Target, translation initiation factor 2 subunit beta from the DPANN group (possibly one domain of it): MDEYEKFLKRAQDKLPKDRLNKDRFVMPKLSSFIEGNKTVIKNIDDIAKTIRRDANHLIKFMAAELASQGVRSGMIITFIGKFPNSLANKKLEKYVVMFVLCPTCKKPDTTIIKIGRISFIKCEACGAKNPIV

Starting binder, a nanobody: QVQLAETGGGLVQPGGARTLSCAASESIVSISVMGWYRQAPGKPRELVAEIFTDGYLRYGDSLKGRFTISRDNAANTVNLQMNNLAPEDTALYYCNALLFSGGRILDYWGQGTQVTVSS

Folding the sequences together gives this model.
Amino acid sequence: MDEYEKFLKRAQDKLPKDRLNKDRFVMPKLSSFIEGNKTVIKNIDDIAKTIRRDANHLIKFMAAELASQGVRSGMIITFIGKFPNSLANKKLEKYVVMFVLCPTCKKPDTTIIKIGRISFIKCEACGAKNPIV
Amino acid sequence: QVQLAETGGGLVQPGGARTLSCAASESIVSISVMGWYRQAPGKPRELVAEIFTDGYLRYGDSLKGRFTISRDNAANTVNLQMNNLAPEDTALYYCNALLFSGGRILDYWGQGTQVTVSS
């Protein structure tokens, strides 16, 4: 290997690798509190960014799981009903298992794709496509 | 750490039935999701069934109706009832547990139990 090729290899080895570290996925937590007969969530958009999902999809899931309706005001989502933070976070955990983790390899590096009328979880780690039904 | 032990595998005739059992070293009511996976030789591991702490059930594609997952809290086991078994169901069946702890998702597997369907 001549000196030019050694230089290129060293330069390539110093390039940052732009990939997710799957072993370091940190489960995000909802920041919520009860105000009167309502539950206020302040960080739903940050959660959606962290898990790389559409915030509206997450909000609709939460509404269904809590049997409530969500009203958005800016970055704040308010649900009718008194829901402890622990309950809201258990529903977020369910969302992550159902829509974020690959059912085949359990890694979180996934996207939602639609083929026809069927939505799939596509895993970038193992390549599997799993239907969401 | 959670340790999982599968039992109930073995040889079965086509059309037969079998129940697999997964015992956990921790209380199963504290485990977020438990389930069964299978892997036939030369094939990727696939979901068979999962049960969530709230009782929600998820089944692998085309397995619903023949396979049923349930919890037995008294025995601290998660069970898989398999009916109308066919040669294509021959696989190593694994128990899986997911926990959410310390901001991490912790994933535990058993060593598996072999189910072989032959005439």

The site combines a helical surface, including target K94, V97 and M98, with loops bearing target F25, M27, L101, P103 and K106. Each chain is numbered sequentially, without antibody conventions. All structures and binding effects here are computed, not measured. Each mutant is made from the baseline, the best design so far.

## Mutant 1

What does R58→K + N96→T + G103→K do? R58 in CDR2 hydrogen-bonds to the backbone of target M98. In CDR3, N96 grazes target K106, and G103 pairs backbones with target M27.

Result: The predicted effect is strongly negative, with no reliable pose. Lysine may fit poorly where glycine brings the backbones together.

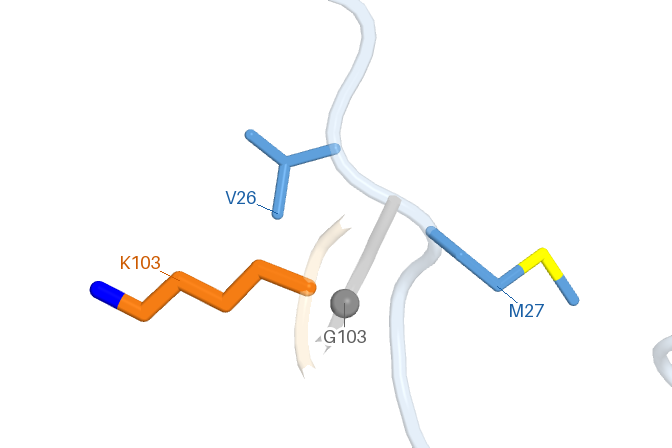
G103→K near target V26 and M27, with the old side chain gray, the new one orange and target residues blue. Dashes in these pictures mark polar contacts in a single prediction; the text counts only contacts that most of the models share.

## Mutant 2

How does V29→F + V33→F + R104→D fare? In CDR1, V29 has no steady contact and V33 rests on target V97. R104 in CDR3 brushes target D23 and F25.

Result: The modelled interaction gets stronger, making this the baseline. In a shifted pose, F33 reaches target K94 as well as V97, D104 skims target R24 and F25, and F29 stays free. Broader packing and less positive charge near target R24 could both contribute.

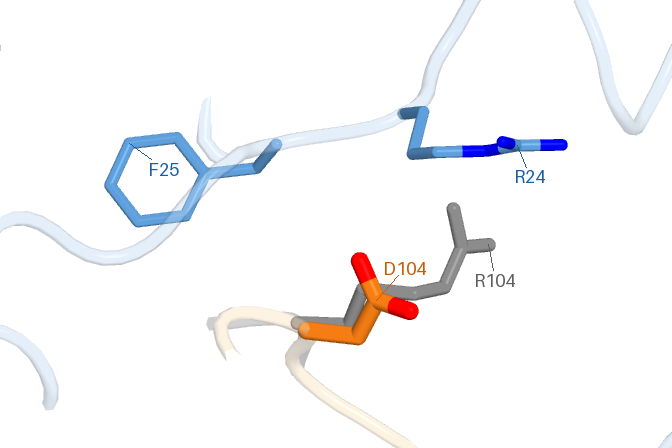
R104→D beside target R24 and F25.

## Mutant 3

What about D54→A + L98→F? D54 in CDR2 forms a salt bridge with target K94, while L98 in CDR3 lies against target L101 and K106.

Result: The pair is predicted to be very harmful, and no dependable pose emerges. Alanine cannot form the salt bridge, a plausible cost, though neither replacement is tested alone.

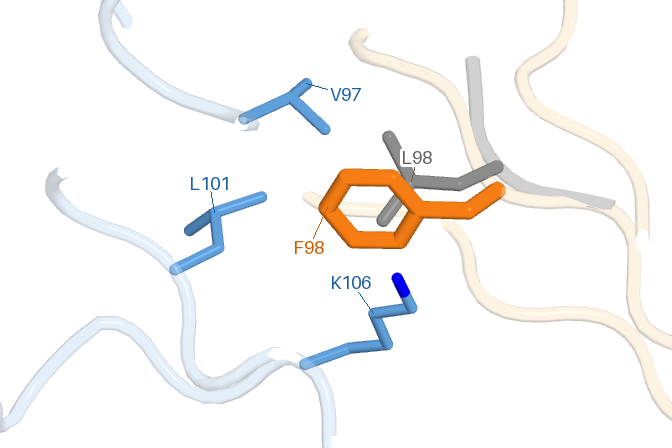
L98→F among target V97, L101 and K106.

## Mutant 4

What follows from F33→Y + R58→L + D104→N? F33 covers target K94 and V97, R58 bonds to the backbone of target V97 and leans on target P103, and D104 lightly touches target R24 and F25.

Result: The modelled interaction gets much weaker. The pose moves and Y33 gains a hydrogen bond to target E93, but L58 only grazes target V133 and N104 loses touch. Leucine cannot supply arginine's hydrogen bond, which may be part of the cost.

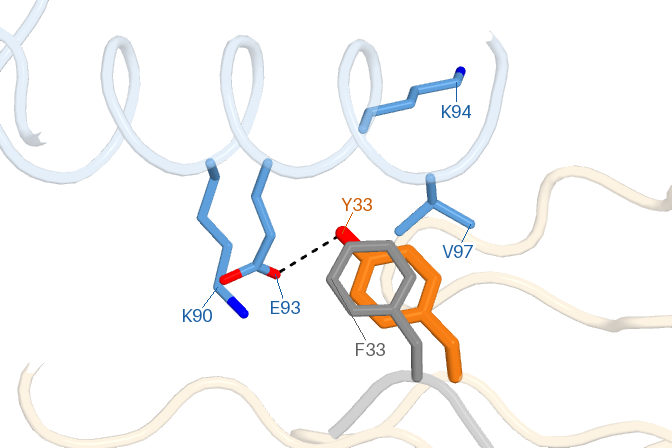
F33→Y with target K90, E93, K94 and V97.

## Mutant 5

How does F52→I + N96→E turn out? F52 in CDR2 spans target K94, V97 and M98, and N96 just reaches target K106.

Result: The predicted effect is sharply negative. I52 loses target M98, and E96 forms no salt bridge with target K106. A branched side chain probably covers the helix less well than a ring.

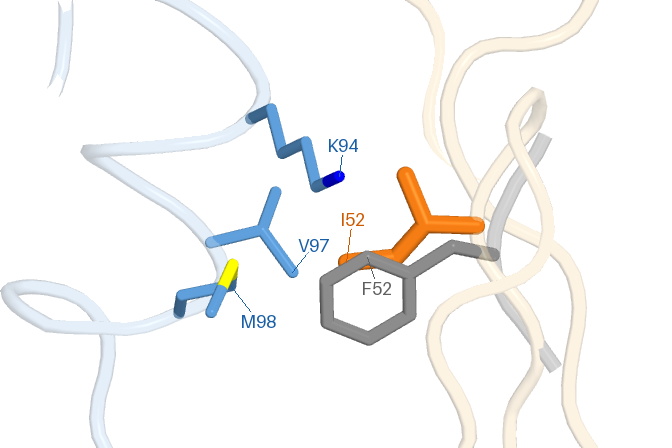
F52→I against target K94, V97 and M98.

## Mutant 6

What happens with D54→Y + G103→Y? D54 pairs with target K94, close to the acidic target E65, and G103 bonds to the backbone of target M27.

Result: The modelled interaction is far weaker, without a trustworthy pose. Losing the salt bridge or crowding the backbone pairing could each explain it.

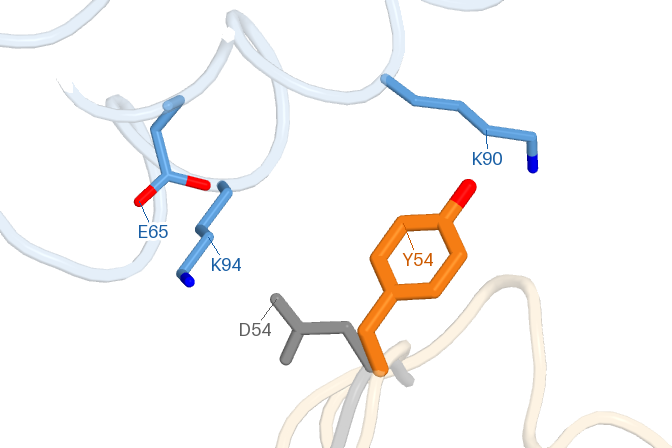
D54→Y near target E65, K90 and K94.

## Mutant 7

And F33→L + R58→Y + G103→I? The old residues hold target K94 and V97, target V97 and P103, and target M27, respectively.

Result: This is predicted to be highly harmful, and the binder finds no convincing placement. With packing and backbone bonds altered together, the cause stays open.

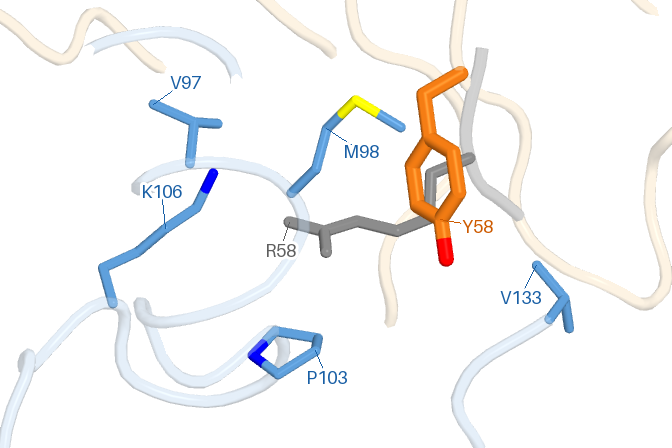
R58→Y with target V97, M98, P103, K106 and V133.

## Mutant 8

What does Y56→G + F100→G change? Y56 in CDR2 lies on target K94 and M98. F100 in CDR3 nestles among target M27, E93, V96 and V97.

Result: The predicted effect is heavily negative, and the pose is uncertain. Removing both rings likely strips away nonpolar packing and loosens the loops.

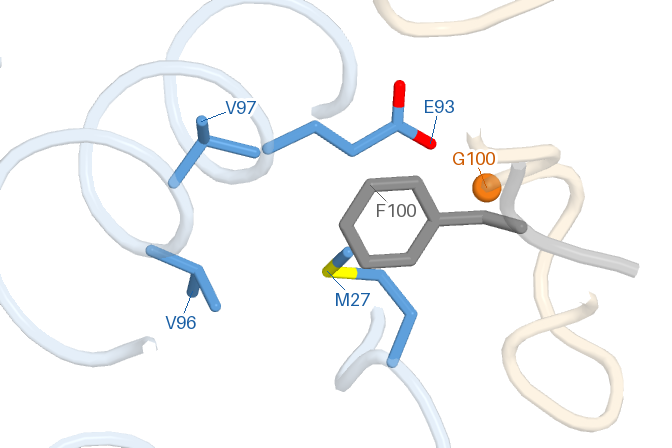
F100→G among target M27, E93, V96 and V97.

## Mutant 9

What comes of F52→L + Y108→I? F52 sits across target K94, V97 and M98, while Y108 in CDR3 has no lasting contact.

Result: The modelled interaction weakens greatly. L52 keeps only target K94, and I108 brushes target R19. As with isoleucine, reduced coverage at position 52 is a likely cause.

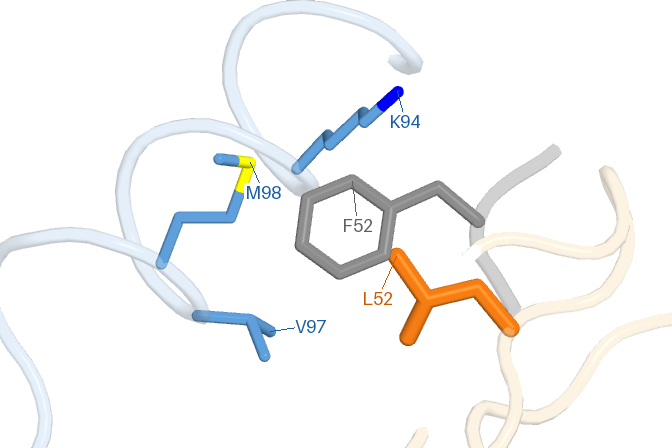
F52→L against target K94, V97 and M98.

## Mutant 10

Where does Y56→F + L98→F + S101→E lead? Y56 rests on target K94 and M98, L98 meets target L101 and K106, and S101 in CDR3 has no steady partner.

Result: The combination is predicted to be helpful and becomes the baseline. F56 keeps its contacts without the hydroxyl, F98 meets target V97 and K106, and E101 stays free. As the pose shifts, target K106 trades its salt bridge with binder E50 for one with binder D107, and bonds to binder N96. Since F98 is tolerated here, D54→A looks the likelier problem in mutant 3.

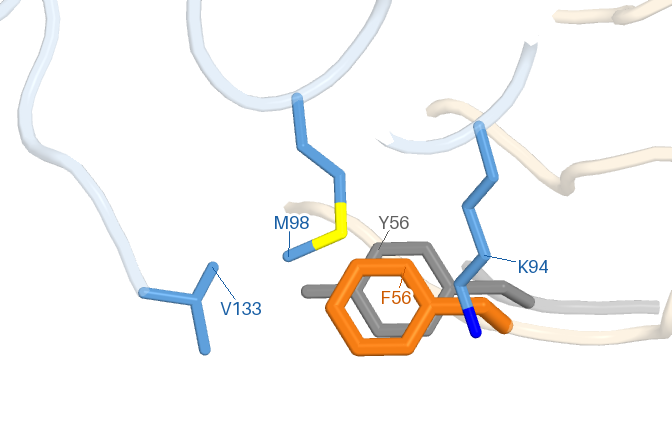
Y56→F with target K94, M98 and V133.

## Mutant 11

What about I105→P + D107→T, both in CDR3? I105 presses on target F25 and L101, and D107 forms the salt bridge with target K106.

Result: The predicted effect is positive, and both replacements enter the baseline. P105 only skims target F25 and T107 has no steady contact. In the adjusted pose, however, binder E50 regains target K106 and binder F98 reaches target L101. Proline may stiffen the loop, but the contacts alone do not explain the gain.

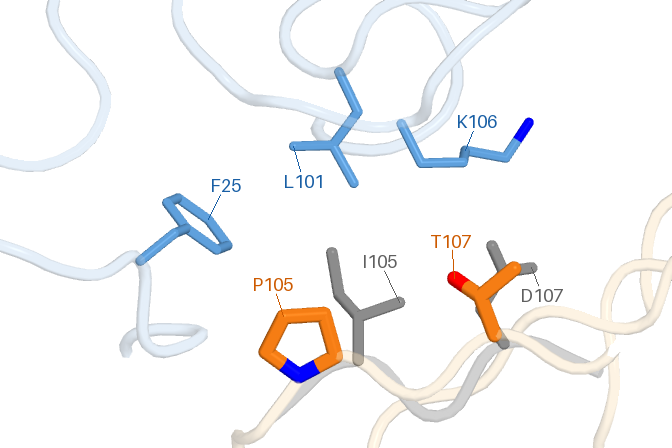
I105→P + D107→T near target F25, L101 and K106.

## Mutant 12

How does F33→K + F98→W + G103→Y do? F33 touches target V97, F98 fits among target V97, L101 and K106, and G103 pairs with target M27.

Result: The modelled interaction gets much weaker, with no credible pose. A charge against valine, an oversized ring and a crowded backbone are all possible causes.

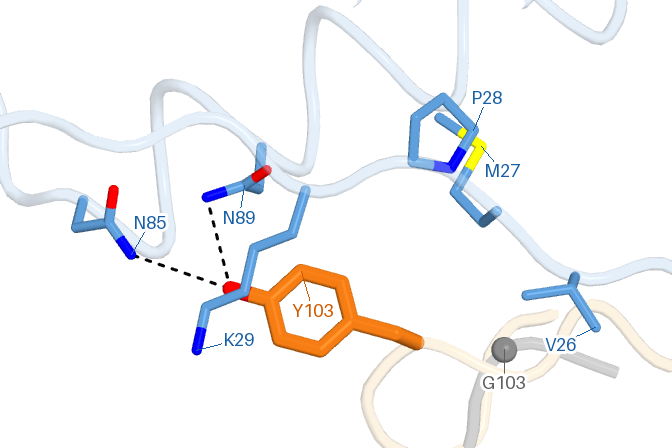
G103→Y with target V26, M27, P28, K29, N85 and N89.

## Mutant 13

What does E50→D + F100→M bring? E50 in CDR2 forms a salt bridge with target K106, and F100 contacts target F25, M27, E93 and V97.

Result: The pair is predicted to be very harmful. D50 loses its partner, M100 keeps only target E93 and V97, and the shifted CDR2 sheds helix contacts. Aspartate is probably too short, and methionine too slender.

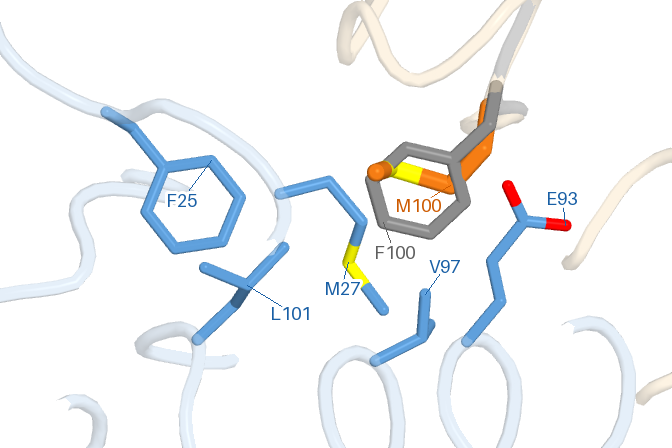
F100→M among target F25, M27, E93, V97 and L101.

## Mutant 14

What happens with F33→L + D54→A? F33 rests on target V97, and D54 pairs with target K94.

Result: The predicted effect is strongly negative, leaving the pose unresolved. Both replacements appeared in earlier unfavorable mutants, so either could be responsible.

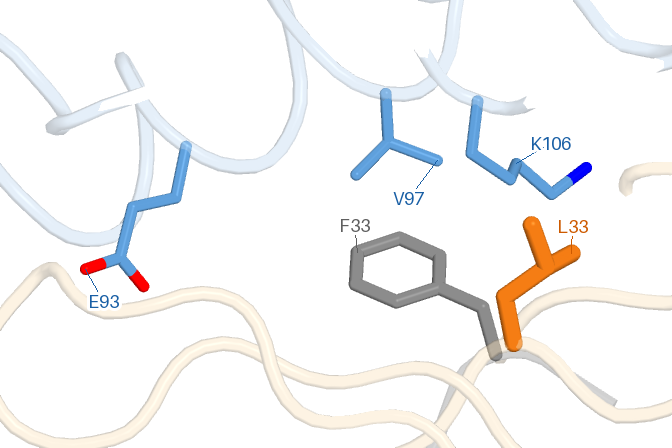
F33→L near target E93, V97 and K106.

## Mutant 15

How about I31→T + F33→V + F98→L? I31 in CDR1 has no steady contact. Both rings touch target V97, and F98 also meets target L101 and K106.

Result: The modelled interaction is far weaker. T31 stays free, V33 still touches target V97, and L98 keeps only target L101. The pose moves, and framework Y37 loses its backbone bond to target P103. The two rings may help seat the binder.

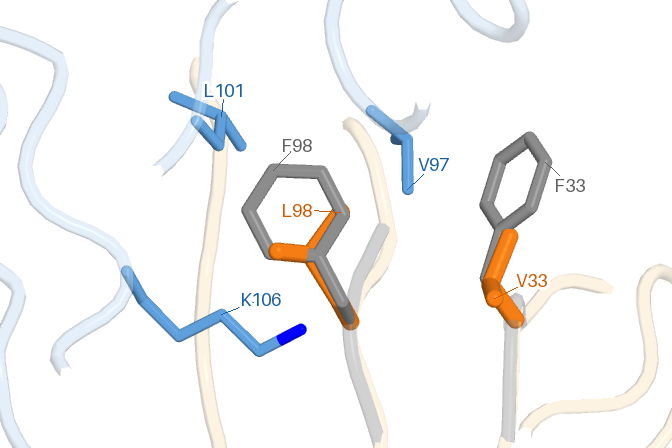
F98→L + F33→V with target V97, L101 and K106.

## Mutant 16

What follows from F52→Y + F98→M + F100→Y? These rings surround target V97, also reaching target M98, L101 and M27, respectively.

Result: This is predicted to be severely harmful, with no reliable pose. Hydroxyls may be costly to bury here, though the methionine could also matter.

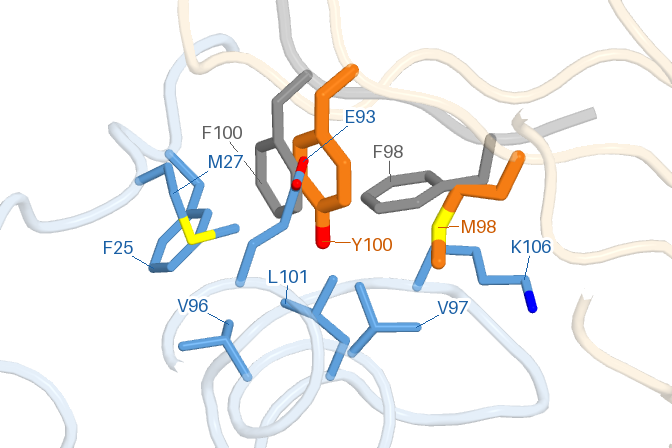
F100→Y + F98→M among target F25, M27, E93, V96, V97, L101 and K106.

## Mutant 17

What does F33→T + P105→I do? F33 lies on target V97, and P105 grazes target F25.

Result: The predicted effect is steeply negative. T33 loses contact, while I105 meets target F25, L101 and P108 and pairs backbones with target D23. Binder G103 switches its backbone bond from target M27 to F25. The added contacts apparently cannot offset the lost packing or the changed alignment.

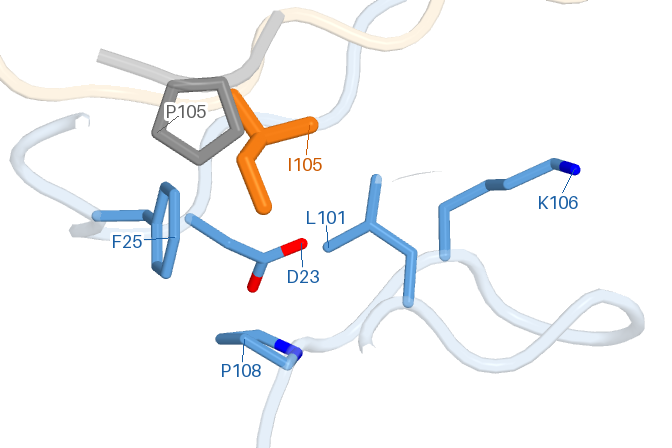
P105→I with target D23, F25, L101, K106 and P108.

## Mutant 18

How does F33→T + T107→N fare? F33 contacts target V97, while T107 has no steady partner.

Result: The modelled interaction gets weaker. T33 again loses contact, N107 brushes target D18, C105 and K106, and the pose shift costs binder Y37 its hydrogen bond to target K106. Threonine is probably too small and polar to replace the ring.

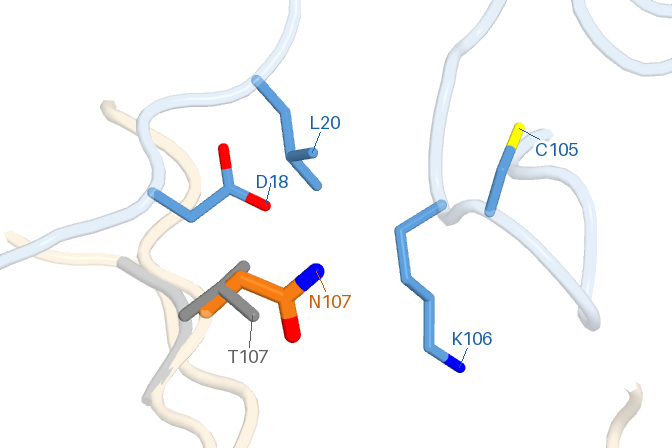
T107→N near target D18, L20, C105 and K106.

## What this target wants

The best design is mutant 11, with a confidently modelled interface and a predicted interaction far stronger than at the start: QVQLAETGGGLVQPGGARTLSCAASESIFSISFMGWYRQAPGKPRELVAEIFTDGFLRYGDSLKGRFTISRDNAANTVNLQMNNLAPEDTALYYCNAFLFEGGDPLTYWGQGTQVTVSS

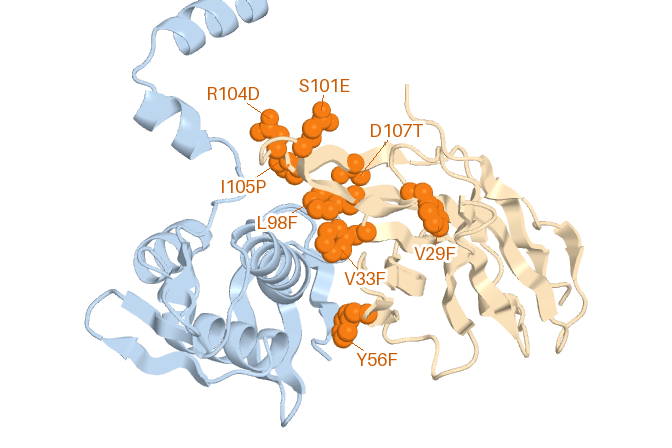
The final complex, target pale blue and binder pale orange, with side chains that differ from the start as orange spheres.

The predictions favor phenylalanines at binder positions 33, 52, 98 and 100, clustered around target V97, with another at 56 on target K94 and M98. Polar contacts frame this core. Binder D54 pairs with target K94, E50 with target K106, and D104 with target R24. Binder Y37 and R58 hydrogen-bond to the target's backbone, and G103 pairs with target M27. P105 and T107 are favored together despite making little contact.

The predictions disfavor shrinking the core rings, making them polar, shortening E50, removing the charge of D54, and replacing R58 or G103. Every mutant combines replacements, so these preferences are inferred from patterns rather than isolated effects.